Interviewer: The target is a DUF7674 domain-containing protein from Chryseobacterium, with this sequence: MNYVQAVQEIAKAAPEIHSELRKCSTQNAYELIRIFMVQIRKVAGENEPNLLLSYLKKMNKIYKNGDTTIRNALEHTFIYSLDNVATFCNEECKKVIFNTISLDLRQIYSRQIYTSGM

The starting design is a 75-residue minibinder: PSRALRERIVKVLRKLAVIQAKPPGQLEYYFSVLKSHFGGELSDQQIYRVIDVLNSMDDDDSDEYLVRALKRALA

The two are predicted to dock like this:
Amino acid sequence: MNYVQAVQEIAKAAPEIHSELRKCSTQNAYELIRIFMVQIRKVAGENEPNLLLSYLKKMNKIYKNGDTTIRNALEHTFIYSLDNVATFCNEECKKVIFNTISLDLRQIYSRQIYTSGM
Amino acid sequence: PSRALRERIVKVLRKLAVIQAKPPGQLEYYFSVLKSHFGGELSDQQIYRVIDVLNSMDDDDSDEYLVRALKRALA
């Protein structure tokens, strides 16, 4: 999955951010993932667990099928922000986040905690 | 795992995905259902890998895509 395919997958899951995706510069995977993260944070803060679930499933699919550039952007943007997103949501949305992210993403998240001395 | 086993797993994943959409599902429930169907054929780690496929699939993903995703996940 290249950049263009990842844009298509995100737009499919979150049609309401189509205009923001159009503003994203071509080949900027970090900006692409950041735009999706803003929408994920919004839905988590609005306590919309079904939308949050669908977005996280899309993030898992993009990571699983993504090229090196997409996977790096996801690791550096989504995983490092995960605690912040979880802080602003209720217990149901927290469960959705930590029960839905893939084992591969959980391993990266756990490495972050391990390297911080936890 | 054989193609026939992966096709059987896809059928169960379709049913779990419907349940997952109503209330956000719980990992323990998905594990118990998959263990009940496939515990004699899959290890516990493989069942968690199947749950990763559940947590990555779309409603419009084809059965063939899911069969291939399971081959990769269970390799």

Designer: Every structure and outcome we discuss is a computed prediction, and none is a measurement.

Interviewer: The binder's A69, in helix 4, only grazes the target's K64. Does A69D help or hurt?

Designer: It helps predicted binding greatly, and this mutant becomes the template, the design that further mutations build on. D69 forms a salt bridge with K64, probably the main benefit, since alanine offers that positive charge nothing. The binder's S56 also gains a hydrogen bond to K64, and its L27 settles against target N99.

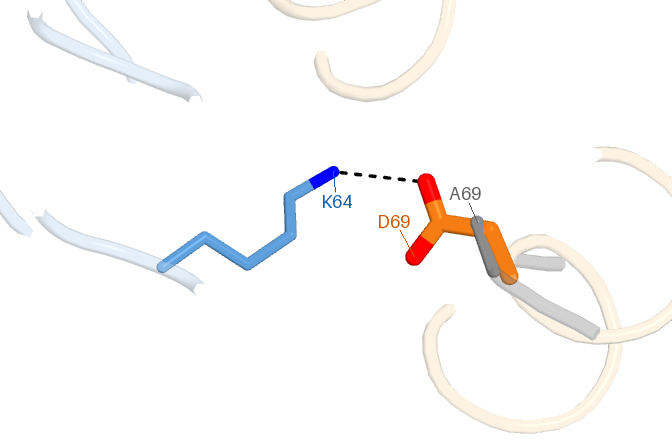
A69D beside target K64, with the old side chain in gray, the new one in orange and the target residue in blue. Only one of the repeated predictions is pictured each time, with dashes for its possible hydrogen bonds; the text follows the consensus of the predictions, so the two can differ.

Interviewer: Binder Q20, in helix 1, lies against target L53 and K57 and hydrogen-bonds to that lysine. Would Q20M make the binder better?

Designer: Probably not; it looks far worse, so the template stands. Methionine finds no lasting contact with the target. It is similar in size to glutamine but lacks the amide, which suggests that the hydrogen bond holds this side chain in place.

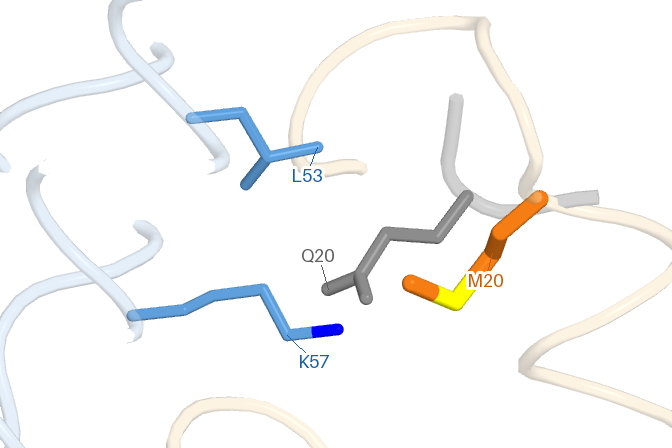
Q20M with target L53 and K57.

Interviewer: The template's D69 pairs with target K64. How does D69T look for binding?

Designer: Poor; predicted binding deteriorates sharply. Threonine only brushes K64, and binder S56 loses its hydrogen bond to that lysine. With alanine and threonine both well behind aspartate, the negative charge seems to be what counts.

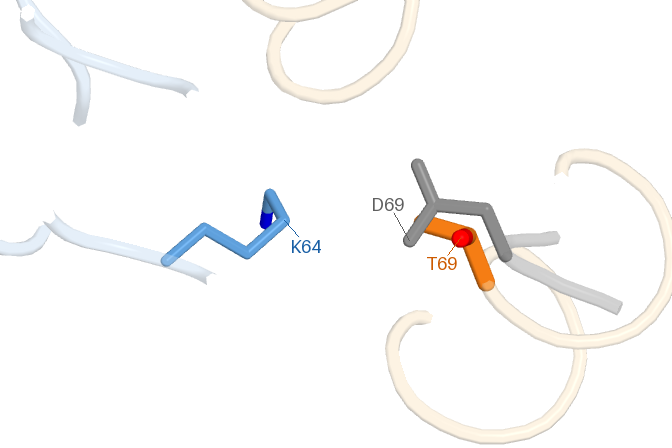
D69T with target K64.

Interviewer: Binder A21, in the loop after helix 1, makes slight contact with target N50 and L53. Predict the outcome of A21V on complex formation.

Designer: It is predicted to be strongly disfavoured. Valine has no stable contact, and although binder P23 now meets target V96, binder Q20 loses its hold on L53 and K57. The branched side chain may shift the loop at its neighbour's expense.

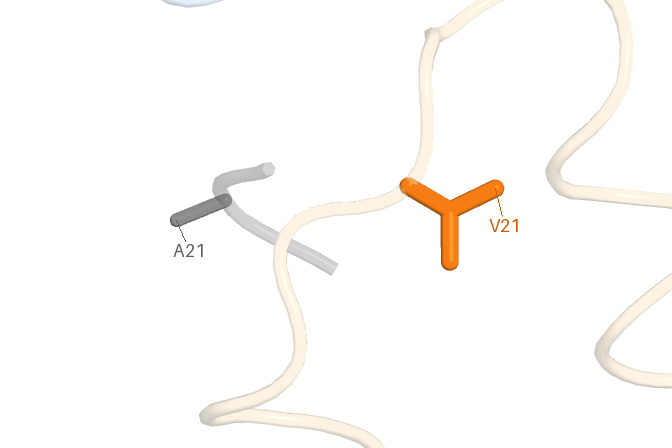
A21V, with the old binder laid onto the new pose and no target residue near enough to draw.

Interviewer: Binder V53, in helix 3, just reaches target K64. Would dropping V53E from the panel mean missing a better binder?

Designer: No, drop it; predicted binding declines steeply. The glutamate does form a salt bridge with K64, but binder P24 comes away from target P49 and L53, and binder L27 from target N99. The new pair may come at the cost of the fit elsewhere.

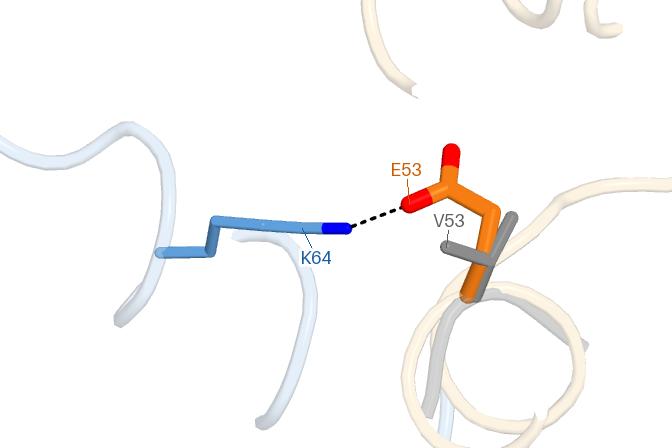
V53E with target K64.

Interviewer: Binder D61, in the loop between helices 3 and 4, has a salt bridge to target K61. Does D61P help or hurt?

Designer: It hurts badly in the prediction. Proline keeps no contact, binder Q20 stops resting against target K57, and binder S56 loses its contacts with target N60 and K64. Besides removing the charge, proline restricts the backbone and may reshape the loop.

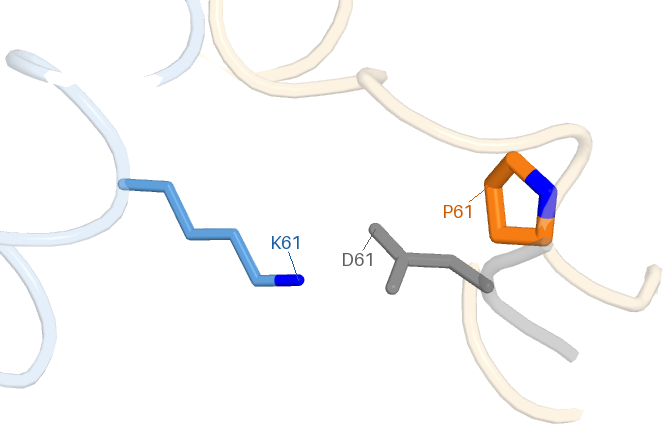
D61P with target K61.

Interviewer: Binder P24, in the loop before helix 2, nestles against target P49, L53 and V96. Would P24H make the binder better?

Designer: Probably not; it looks much worse. Histidine fails to settle on the target, and binder G25 and L27 both let go of target N99. A compact, nonpolar proline likely suits this hydrophobic patch better than a larger, polar ring.

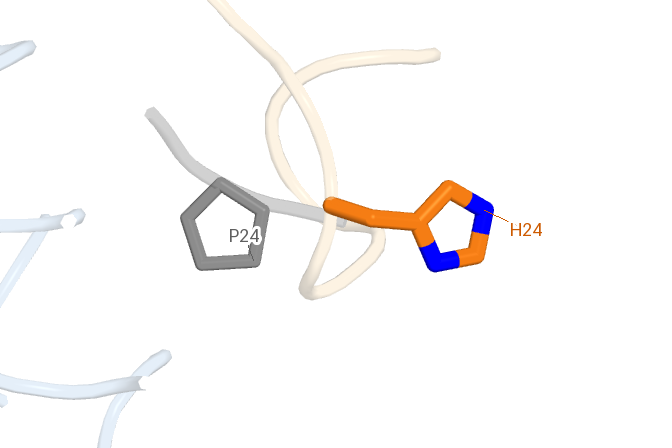
P24H, with the old binder laid onto the new pose and no target residue within drawing range.

Interviewer: Binder E7, in helix 1, has no regular contact with the target. How does E7Q look for binding?

Designer: Promising: predicted binding improves, and E7Q joins A69D in the template. Glutamine doesn't engage the target either, though binder R72 now leans against target K64. The contacts don't really explain this gain.

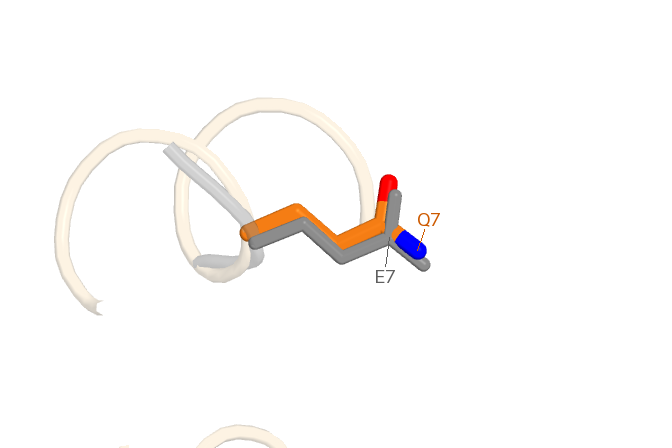
E7Q, with no target residue close enough to show.

Interviewer: Binder L27, in helix 2, rests against target N99. What do you predict for complex formation with L27G?

Designer: It comes out heavily disfavoured in the prediction. Glycine hardly reaches N99. Binder N55 gains a hydrogen bond to the N99 backbone, but binder R72 no longer leans on target K64. Removing the side chain probably costs contact surface, and glycine may also loosen the helix.

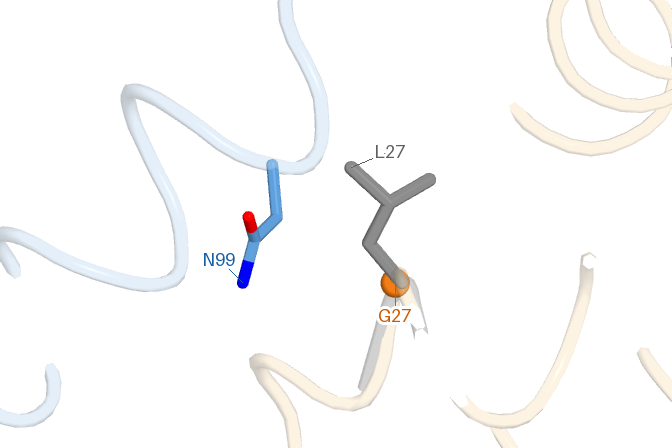
L27G with target N99.

Interviewer: Back to binder Q20, which touches target L53 and hydrogen-bonds to target K57. If I skip Q20D, do I miss a better binder?

Designer: No, modelled binding falls a long way. Aspartate holds no contact, despite being opposite in charge to K57. The backbone hydrogen bonds from binder G25 to target N99 and binder M57 to K57 disappear, as does binder R72's packing against target K64. Aspartate is probably too short, so this position seems to need both reach and polarity.

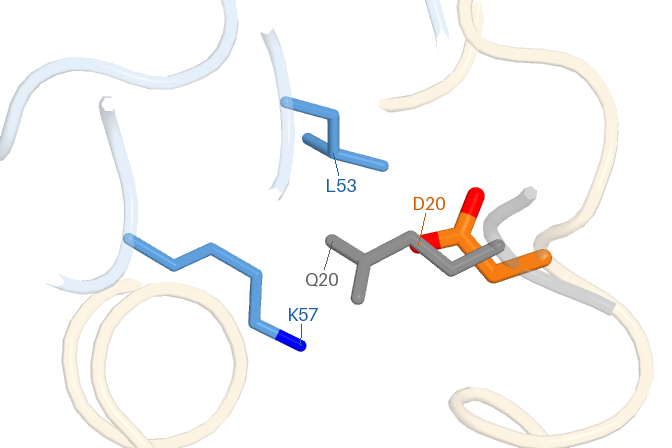
Q20D with target L53 and K57.

Interviewer: Binder S56, in helix 3, sits against target N60 and K61 and hydrogen-bonds to target K64. Does S56E help or hurt?

Designer: It is predicted to hurt severely. The mutant can't be placed reliably on the target, so I can't describe new contacts. My inference is that serine occupies a tight spot where glutamate won't fit, even with lysines nearby.

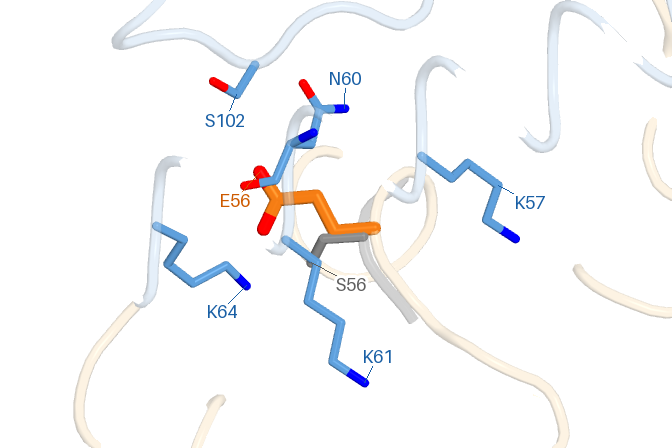
S56E laid onto the earlier design's pose, with target K57, N60, K61, K64 and S102.

Interviewer: Binder R72, in helix 4, hydrogen-bonds to target N65 and lies against target K64, close to its like charge. Would R72N make the binder better?

Designer: Probably not; it looks far worse. Asparagine keeps neither contact. Arginine's long reach seems to be worth more than any relief from repulsion.

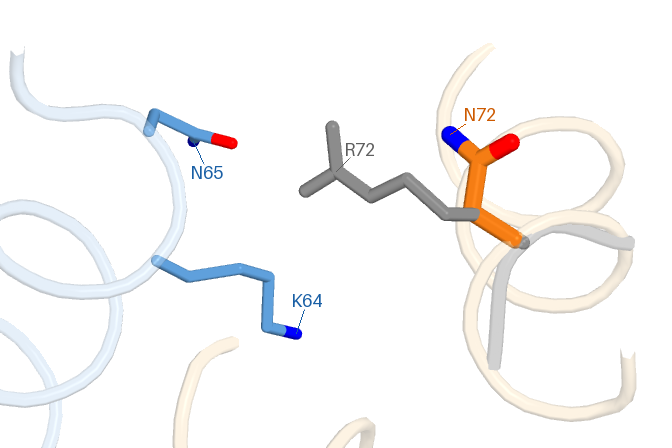
R72N with target K64 and N65.

Interviewer: Binder D52, in helix 3, fits against target S102 and L103 and hydrogen-bonds to the L103 backbone. How does D52Y look for binding?

Designer: Poor; computed binding deteriorates greatly, and no trustworthy arrangement of the complex emerges. A short carboxylate is well suited to accepting a backbone hydrogen bond where a target helix begins. A bulky aromatic ring probably can't take its place.

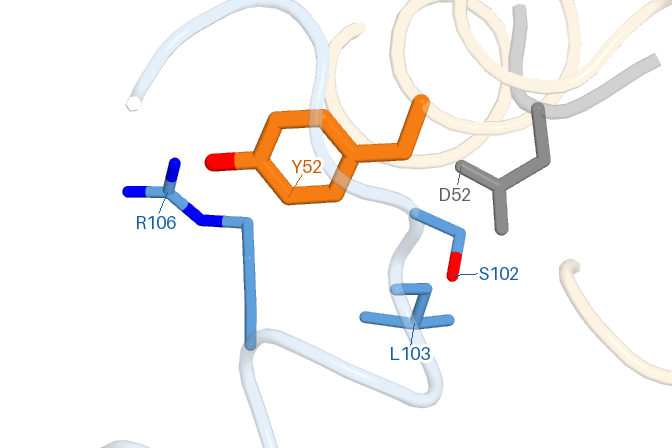
D52Y with target S102, L103 and R106.

Interviewer: Take binder L27 again, resting on target N99. Predict the outcome of L27N on complex formation.

Designer: It is predicted to leave complex formation about the same, so the template keeps leucine. Asparagine stays against N99 and adds a hydrogen bond to its backbone, while binder D69 gains packing against target K64. Apparently this position needn't be hydrophobic, provided the side chain fits against N99.

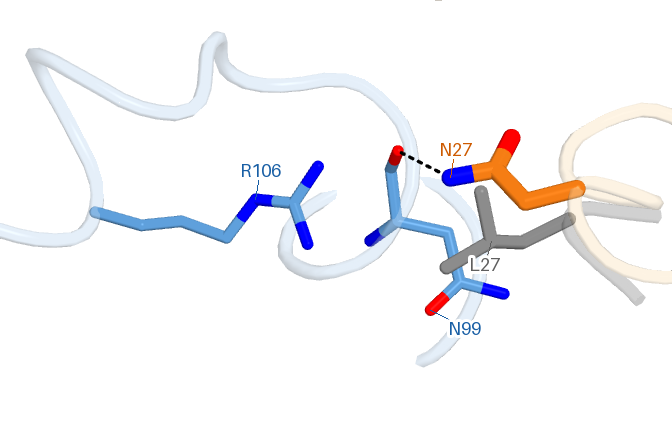
L27N with target N99 and R106.

Interviewer: L27M replaces that same leucine beside target N99. Would leaving it out mean missing a better binder?

Designer: No, expected binding drops sharply. Methionine only skims target N99 and R106. Binder P24 trades target L53 for E92, and binder N55 gains hydrogen bonds to the backbone of target N99 and T100. Leucine and asparagine share a length and branching pattern that methionine and glycine lack, so shape may be decisive.

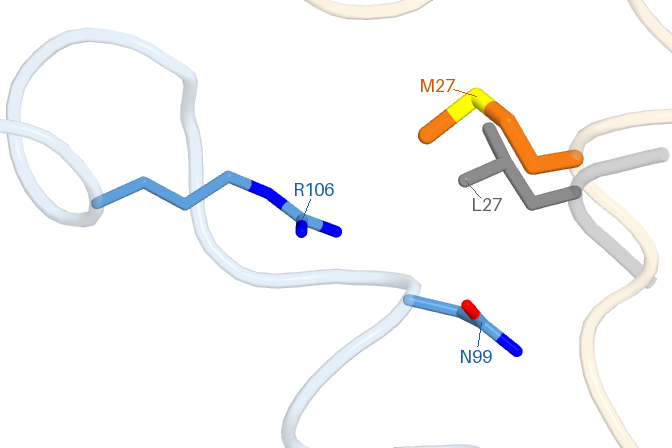
L27M with target N99 and R106.

Interviewer: Binder A73, in helix 4, makes no sustained contact with the target. Does A73E help or hurt?

Designer: It helps predicted binding, and the template takes on A73E. The glutamate forms a salt bridge with target K64. It sits one helical turn from binder D69 and probably adds to the attraction for the same lysine, with no other contact lost.

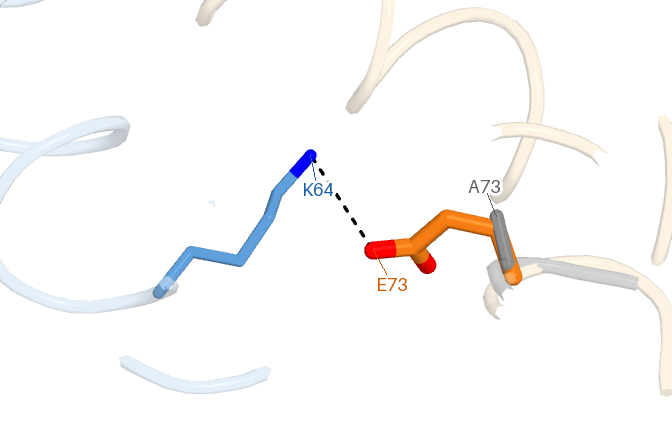
A73E with target K64.

Interviewer: Next door, binder R72 still lies along target K64 and hydrogen-bonds to target N65. Would R72S make the binder better?

Designer: Probably not; it looks much worse. Serine holds on to neither residue. As with asparagine, a short polar side chain seems unable to span the gap.

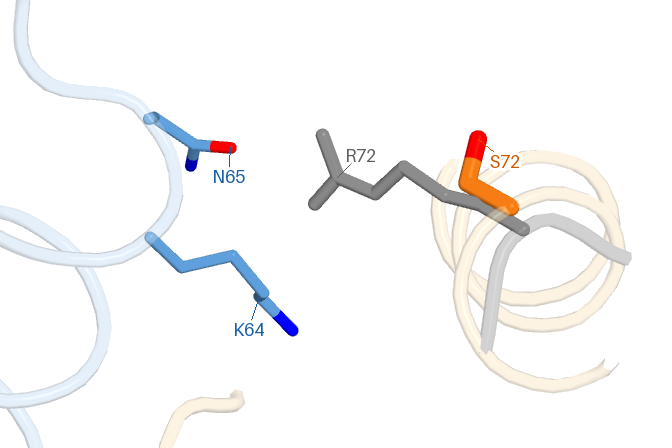
R72S with target K64 and N65.

Interviewer: Binder P24 sits on the patch formed by target P49, L53 and V96. How does P24Y look for binding?

Designer: Poor; modelled binding deteriorates a great deal. Tyrosine leaves the patch and makes only glancing contact with target E92. Together with histidine, it suggests that large rings fit badly here, or that the loop depends on proline's rigidity.

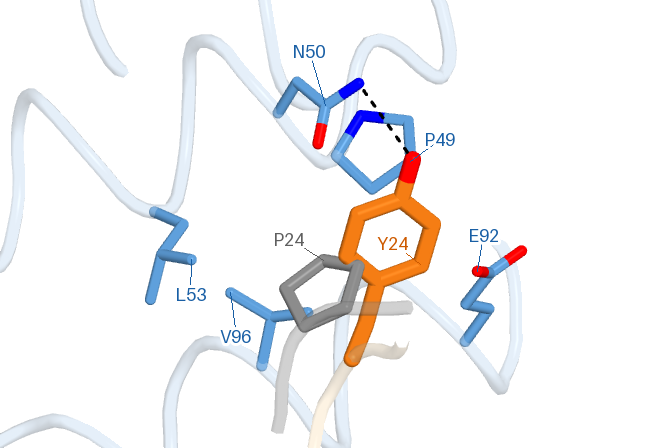
P24Y with target P49, N50, L53, E92 and V96.

Interviewer: Binder D58, in the loop after helix 3, forms salt bridges with target K12, K58 and K61, but sits near the negative charge of target E9. What does D58N do to complex formation?

Designer: It is predicted to disfavour it strongly. Asparagine has only a hydrogen bond to K58. Binder Q20 stops resting on target K57, and binder P24 moves from target P49 and L53 to E92. New hydrogen bonds from binder A21 to target N50 and binder N55 to target N99 don't compensate. Attraction to the lysines likely outweighs repulsion from E9.

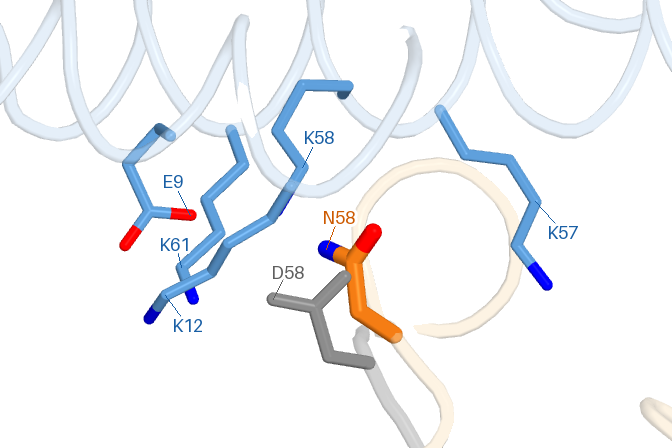
D58N with target E9, K12, K57, K58 and K61.

Interviewer: Which design comes out best overall?

Designer: The template carrying E7Q, A69D and A73E. It is predicted to bind far better than the start, with a confidently modelled interface: PSRALRQRIVKVLRKLAVIQAKPPGQLEYYFSVLKSHFGGELSDQQIYRVIDVLNSMDDDDSDEYLVRDLKRELA

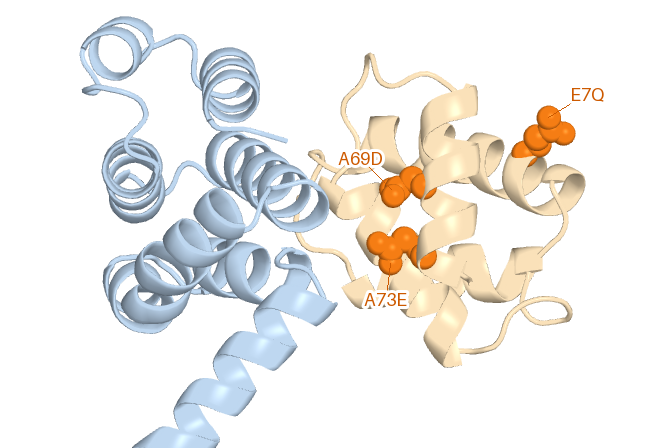
The whole final complex, with the target in pale blue, the binder in pale orange and side chains that differ from the start as orange spheres.

Interviewer: So what does this target want from a binder?

Designer: The predictions favour well-placed acidic side chains facing its lysines. Binder D58, D60 and D61 meet the target's K12, K58 and K61, though D60 is untested by mutation. Binder D69 and E73 pair with target K64 from helix 4.

Around those charges, they favour a close fit. On the binder, that means a long, polar Q20 for target K57, a small A21 beside it, and a compact P24 on the hydrophobic patch. It also means leucine or asparagine at 27 against target N99, a short D52 at the target's L103 backbone, a small S56 against target N60 and K61, and a long R72 reaching target N65.

They disfavour added bulk at binder positions 21, 24, 52 and 56, shorter side chains at 20 and 72, methionine at 20 or 27, glycine at 27, and loss of the acid at 58, 61 or 69. Nor does every acid near a lysine pay off, as Q20D, V53E and S56E show. In these predictions, a new salt bridge helps when the rest of the interface stays seated.